Side-chain chemistry at a minibinder interface with elongation factor 1-gamma

A surface that mixes exposed hydrophobic groups with acidic, basic and backbone polar groups poses a difficult chemical problem: a binder must cover the former while compensating the latter for the water it displaces. Such a site lies on the C-terminal domain of probable elongation factor 1-gamma 1 from Arabidopsis thaliana, the target here of a 78-residue minibinder. All structures and binding outcomes below are computed predictions, not measurements.

Target sequence: AKNPLDLLPPSPMVLDDWKRLYSNTKSNFREVAIKGFWDMYDPEGYSLWFCDYKYNDENMVSFVTLNKVGGFLQRMDLARKYSFGKMLICGSEGPFKVKGLWLFRGPEIPKFIMDEVYDMELYEWTKVDISDEAQKERVSQMIEDAEPFEGEALLDAKCFK

Starting binder: SLREEYEENIKGYKQDKEDFEEDLEEFEELLEKAERESKGGENEENIEYYRAKVRLYKSMIRQHIEIVELLNELIAQL

Backbone model:
């Protein structure tokens, strides 16, 4: 059985090339990796999403919060070929806020992810409006693990690739 | 089992820690170079960026060490 995403028309964006660019860039990150991301991003072949954990007031213990995000990323293994993700855990004390950025193949969050990864229900998902410069800046800051992020320190910054 | 779950989590945190350590070393080298080459505030944006990365990666490494220690303690109580 083929994944429905394998049947989509080709995209000029090659996900593995982005992942390689991301992983290999340490100096001049904005000029190389962030610019490269926006140059290669194809809004017809991919979609970009913010996610915000719905129940941040329950994230009082750093270890529990890190493990929750780690488990989510483990369950996302089924989507590794079709996605890139960043999960930021914000705060220096509890409660910790979990904020994410996800790139998915296709115009929407893939249905099989929503069906099979229960963690998806715990986040509020908002499609990024790339015509909005503030939203593009937020995406860029999340990719580079900017600190402070929205006024808070980062406890952790996980990458799914 | 619970033991197996904790052991898998430990493995993941250790791998993350190792990856962060590699990135930290690279950021520290970039910071040192940027500071050496700067005169009178030139290159300040790069220096501030590398300093922020060094601080972040050190913090993440510490957190992952602590989490591994806590998980090992939980395993010992099983």

In the starting model, the binder's first helix runs from target N67 past K158 to the loop bearing K26 and S27. Its second helix passes target F29, E144 and D145, follows L154 through K158, and reaches the helical residues F63 and L66. Each mutant is made from, and compared with, the best design so far, called the baseline.

1. Computed against the starting design, F27W+Q63R is positive for binding. In helix 1, W27 rests against target K26, as the phenylalanine does. In helix 2, R63 keeps the glutamine's contact with target L155, adds a hydrogen bond to its backbone and reaches L66. Binder Y49 also gains a hydrogen bond to target E144. Arginine's length plausibly helps, although the substitutions are not separated here. Both enter the baseline.

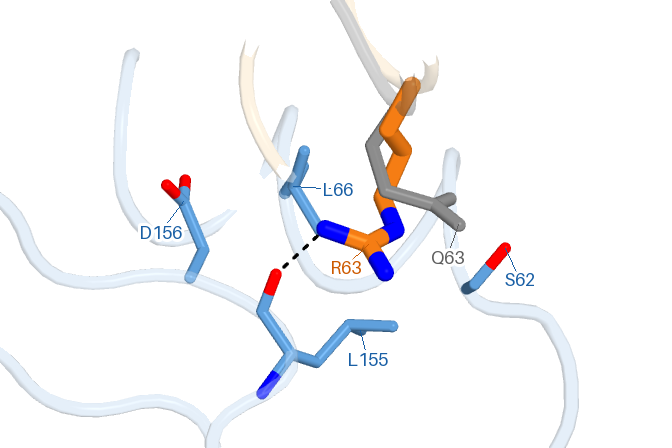
Q63R beside target S62, L66, L155 and D156, with the old side chain gray, the new one orange and target residues blue. Throughout, dashed lines are the polar contacts of just the one model drawn; the text follows the consensus of the predictions, so the two can differ.

2. The Y13F mutant looks like an improvement in the model. In helix 1, tyrosine touches target L66 and hydrogen-bonds to N67, whereas phenylalanine lies against F63 and L66. Elsewhere, binder N46 engages target S27 and N28, while binder D16 and D23 lose their salt bridges to target K158 and K26. The gain may reflect a better nonpolar match, the wider rearrangement, or both. Y13F is carried forward.

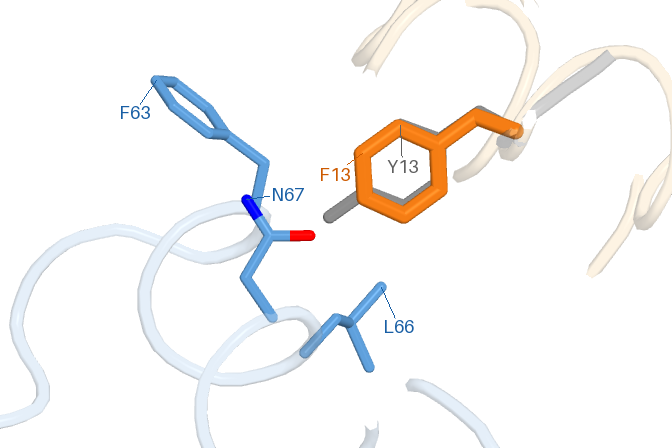
Y13F near target F63, L66 and N67, with the old binder laid onto the new pose.

3. Carrying F20Y, the binder is predicted to bind worse than the baseline. F20, in helix 1, only grazes target D156, while tyrosine hydrogen-bonds to D156 and the A157 backbone. The salt bridges of binder D16 and D23 return, but binder N46 and Y50 lose contacts with the target loop from K26 to N28. That loss may outweigh the new bonds, and the baseline stands.

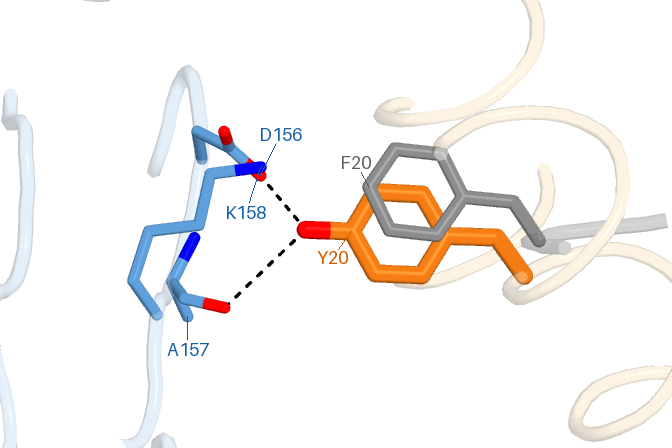
F20Y beside target D156, A157 and K158.

4. Following H64F, the modelled complex is far less stable. The helix 2 histidine hydrogen-bonds to target D156, and phenylalanine exchanges this for contact with target L66. A carboxylate left beside a ring that cannot donate a hydrogen bond is a likely cost. The substitution is not kept.

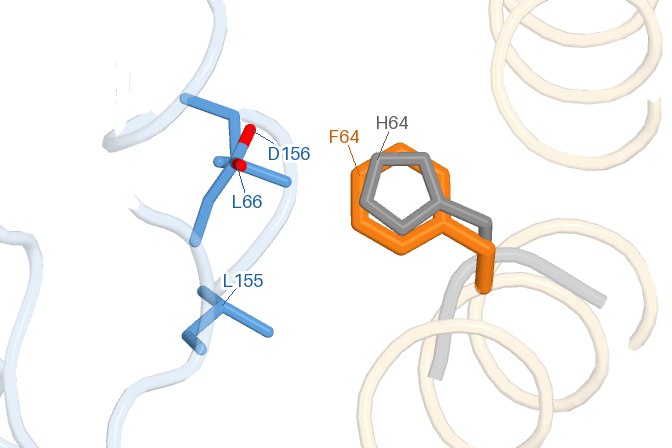
H64F among target L66, L155 and D156.

5. On this prediction, F20Y+H64K would make binding stronger. Y20 turns a marginal contact with target D156 into packing and a hydrogen bond, and K64 replaces the histidine's hydrogen bond to D156 with a salt bridge. K64 lies near the like charge of target K158, which regains its bridge to binder D16. Since F20Y alone is unfavorable, the lysine makes the difference in this background, probably through charge pairing. Both substitutions join the baseline.

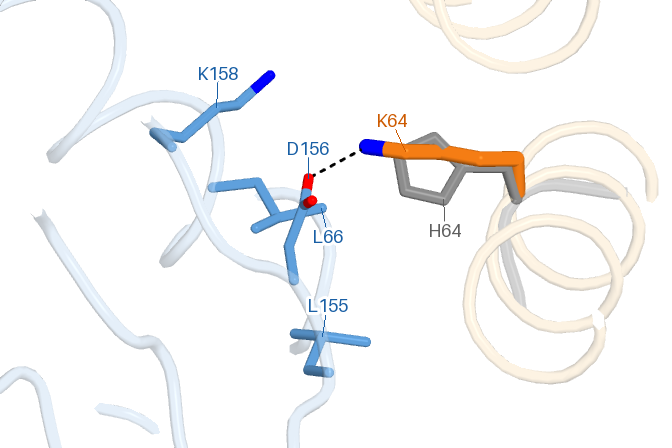
H64K with target L66, L155, D156 and K158.

6. As a result of N9D+L71Y, predicted affinity is neither gained nor lost. In helix 1, D9 gives up the asparagine's hydrogen bond to target N67. In helix 2, Y71 preserves the leucine's contact with target F63 and forms its own bond to N67. The changes may cancel, or each may matter little. The baseline is unchanged.

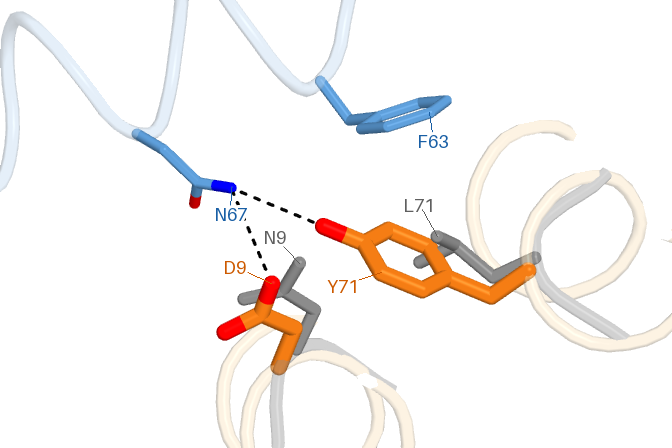
L71Y and N9D beside target F63 and N67.

7. Computed against the baseline, F13I+M60V is negative for binding. Where F13 covers target F63 and L66, isoleucine scarcely reaches F63. V60, in helix 2, still meets target D156 as methionine does, and binder R63 gains contact with target S92. Lost aromatic packing is the more visible explanation, though the shorter, β-branched valine may contribute. Neither is retained.

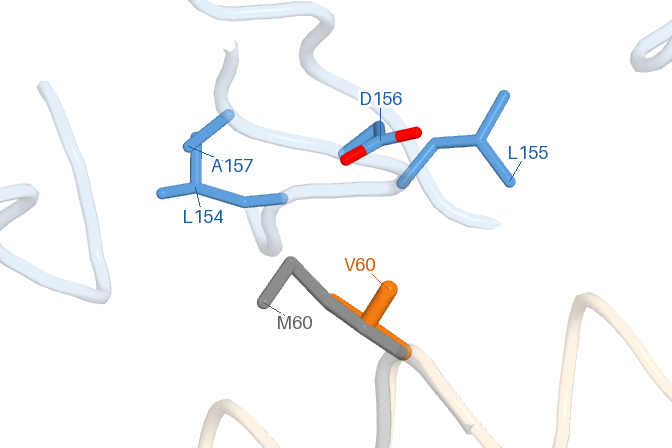
M60V opposite target L154, L155, D156 and A157.

8. The Y49V+L56R mutant looks like a large step backward in the prediction. Both positions lie in helix 2. Valine loses the tyrosine's contact with target F29, while arginine stays against target L154 and converts the leucine's contact with E147 into a salt bridge. Binder N46 and Y50 lose hydrogen bonds to the backbone of the target's K26 loop. New salt bridges, including one from binder E26 to target K26, apparently cannot compensate, and the pair is dropped.

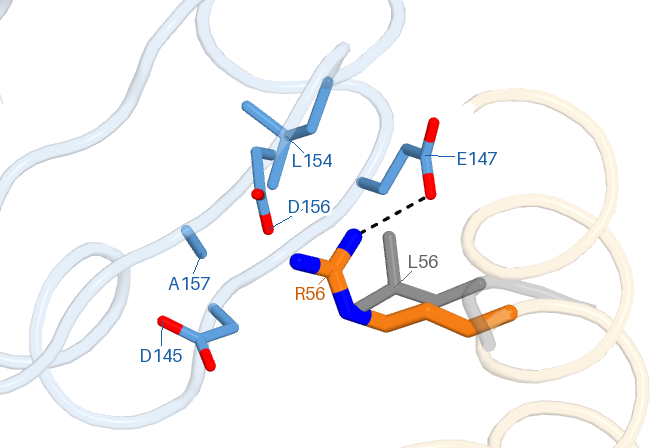
L56R with target D145, E147, L154, D156 and A157.

9. Carrying Y50F, the binder is expected to bind like the baseline. The helix 2 tyrosine hydrogen-bonds to target S27 and the K26 backbone, whereas phenylalanine simply rests against both residues. The hydroxyl seems to bring little net benefit, perhaps because water can serve the same partners. The baseline keeps Y50.

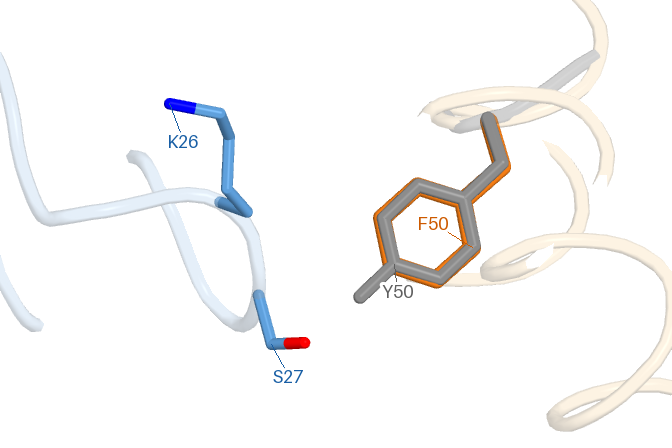
Y50F beside target K26 and S27.

10. Following L70T, the complex is about equally stable in the model. Leucine, late in helix 2, lies against target F63, which the smaller, more polar threonine hardly reaches. Binder F13, I67 and L71 also cover that ring, which may make this contact dispensable. L70 stays.

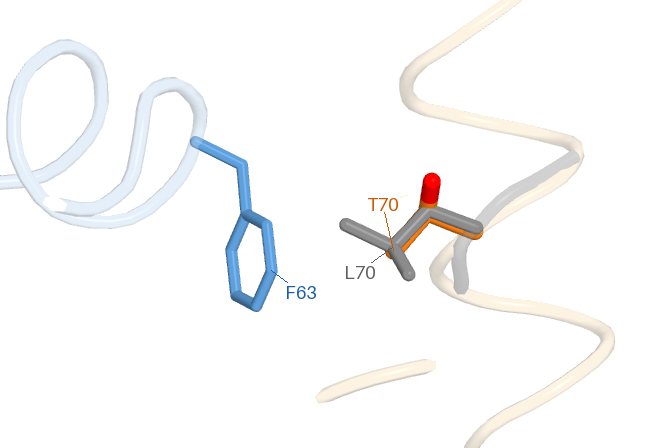
L70T next to target F63.

11. On this prediction, Y50L+K53Q would make binding essentially no different. Leucine only brushes target K26 and S27, without the tyrosine's hydrogen bonds. Q53, also in helix 2, loses the lysine's bond to the target E144 backbone. Binder N46 gives up a bond to target N28, while binder E26 gains contact with K26. The lost polar interactions appear to be modest or replaceable, and the baseline holds.

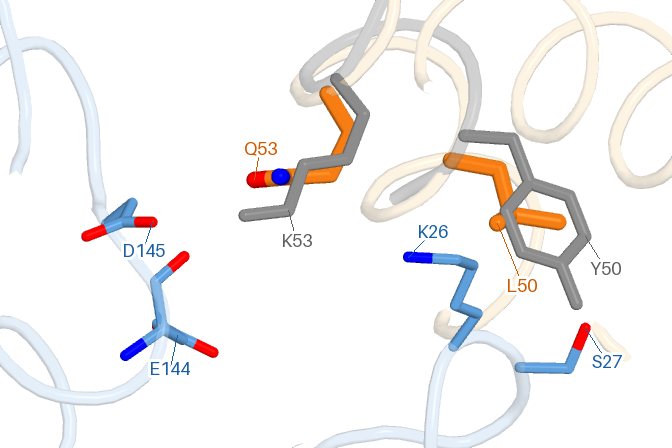
Y50L and K53Q with target K26, S27, E144 and D145.

12. As a result of L30S+K53R, predicted affinity is lost. Serine in helix 1 abandons the leucine's contact with target K26. Arginine preserves the lysine's bond to the target E144 backbone and adds a salt bridge to D145. Binder E26 pairs with target K26, but binder N46 and Y50 lose bonds to N28 and S27. Removing nonpolar cover from the target lysine's hydrocarbon stem may cost more than the charge pairs return. Neither substitution is kept.

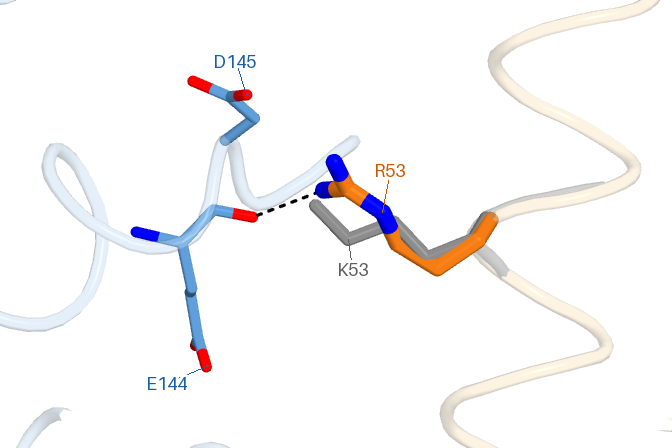
K53R beside target E144 and D145.

13. Computed against the baseline, L30S+R63Q is unfavorable for binding. Here serine replaces the leucine's packing with a hydrogen bond to the target K26 backbone, and binder W27 loses contact with K26. Glutamine still touches target L155 but lacks the arginine's bond to the S92 backbone. New interactions from binder E26 and Y49 do not rescue the pair, which is set aside. L30S is shared with the preceding mutant, making it suspect without isolating its effect.

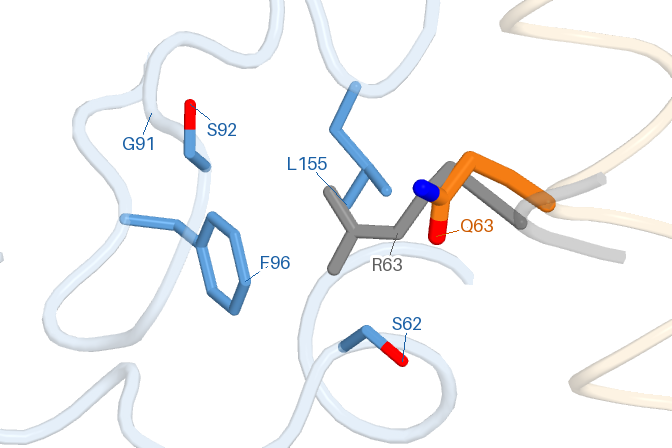
R63Q among target S62, G91, S92, F96 and L155.

14. The K53Y+K64N mutant looks like a severe setback for predicted binding. In the baseline, K53 bonds to the target E144 backbone and K64 pairs with target D156. The mutant cannot be placed reliably on the target, so no new contacts explain the result. Loss of the charge at position 64 is a plausible but uncertain cause. Both lysines remain.

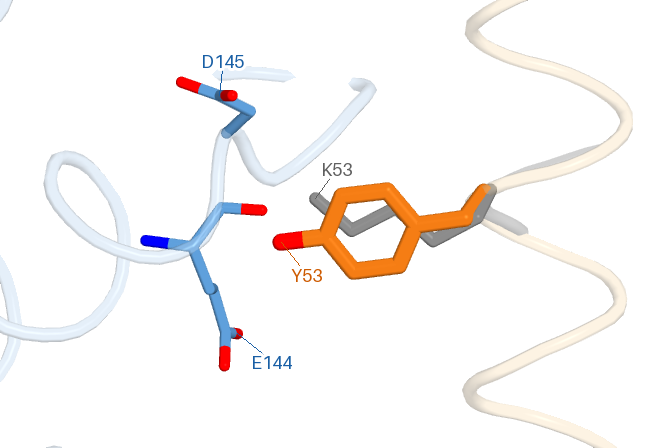
K53Y near target E144 and D145, with the mutant laid onto the earlier design's pose.

15. Carrying Y20F+L71F, the binder is predicted to bind far worse than the baseline. Without its hydroxyl, residue 20 loses the hydrogen bond to target D156 and only skims the strand. F71 meets target F63 as leucine does, but binder F13 loses F63 and gains N67. Either weaker engagement of D156 or crowding around F63 could be responsible. The baseline is retained.

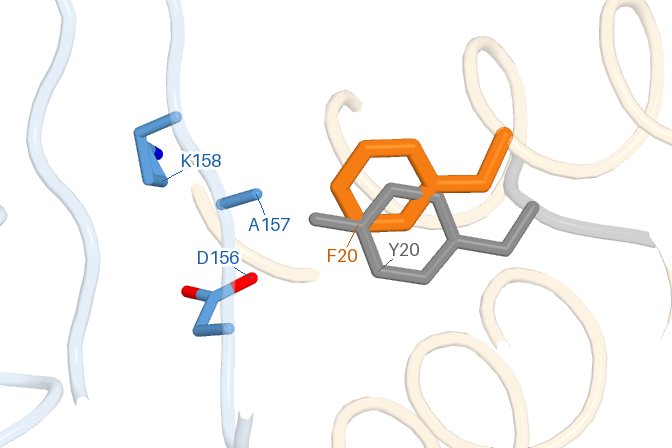
Y20F beside target D156, A157 and K158.

16. Following Y49F+L70Y, the computed stability of the complex is about the same. F49 maintains the contact with target F29, and Y70 that with target F63. Read alongside mutant 8, this suggests that the ring at position 49 matters more than its hydroxyl. Neither substitution is adopted.

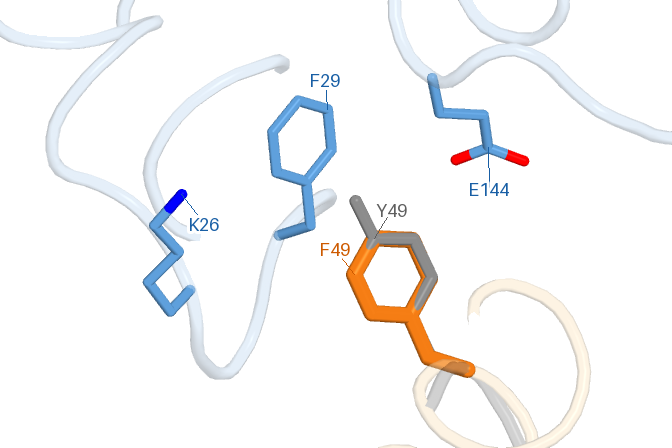
Y49F with target K26, F29 and E144.

17. On this prediction, L70M would leave binding much as it is. Methionine takes over the leucine's contact with target F63. Together with the threonine and tyrosine results, this points to a permissive position, and the baseline keeps leucine.

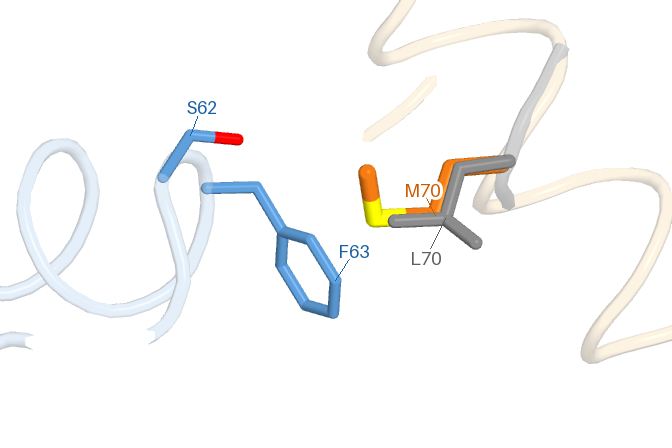
L70M next to target S62 and F63.

18. As a result of W27F+K53Q, modelled affinity falls. F27 still touches target K26, and Q53 here preserves the bond to the target E144 backbone. Binder Y50 loses its packing against K26 as binder E26 gains some, so the contacts offer little explanation. Because K53Q is tolerated in mutant 11, the smaller ring at position 27 is the likelier cause, though it is not tested alone. The pair is not kept.

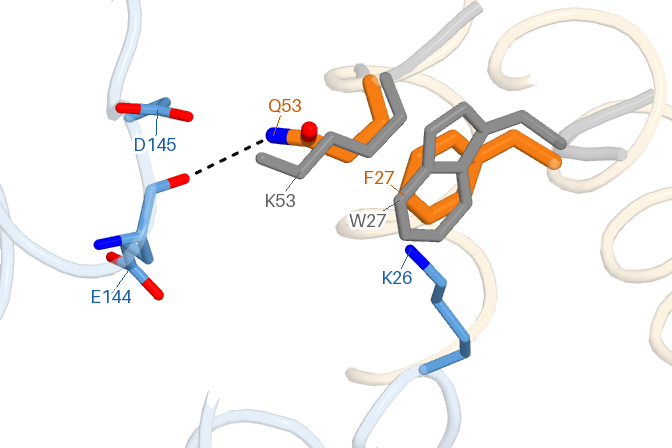
K53Q and W27F with target K26, E144 and D145.

The best design overall is mutant 5, which carries Y13F+F20Y+F27W+Q63R+H64K relative to the start. It is predicted to bind far better than the starting design, and its interface is modelled with confidence.

Final binder: SLREEYEENIKGFKQDKEDYEEDLEEWEELLEKAERESKGGENEENIEYYRAKVRLYKSMIRRKIEIVELLNELIAQL

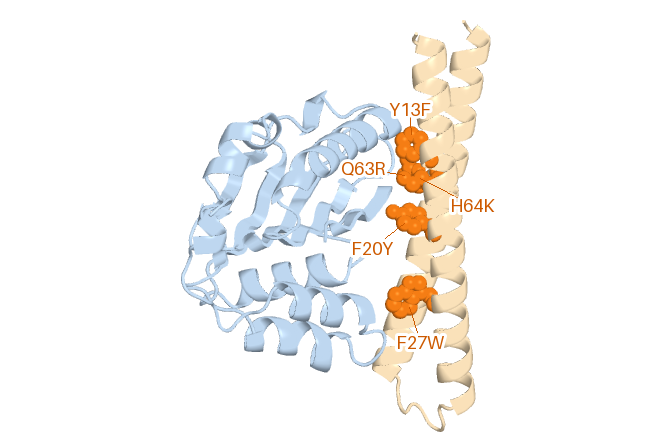
The final complex, with the target pale blue, the binder pale orange and the side chains that differ from the start as orange spheres.

At the target strand, the predictions favor polar complementarity around D156: a lysine at binder position 64 together with a tyrosine at 20. That tyrosine is unfavorable when position 64 is histidine, so the two are best treated as a pair, and phenylalanine at 64 is strongly disfavored. Nearby, arginine at binder position 63 appears suited to lie along target L155 while reaching a backbone acceptor.

On either side, the predictions favor substantial nonpolar cover. Binder F13 fits target F63 and L66. Paired substitutions suggest, less directly, keeping binder W27 and L30 against target K26, an aromatic ring at 49 against target F29, and binder L56 and M60 over target L154 and D156. Binder position 70 tolerates varied side chains, and the hydroxyls at 49 and 50 seem dispensable. The changes to avoid are those that shrink the main packing residues or deprive target D156 of its partners, and an added hydrogen bond or salt bridge does not by itself ensure stronger predicted binding.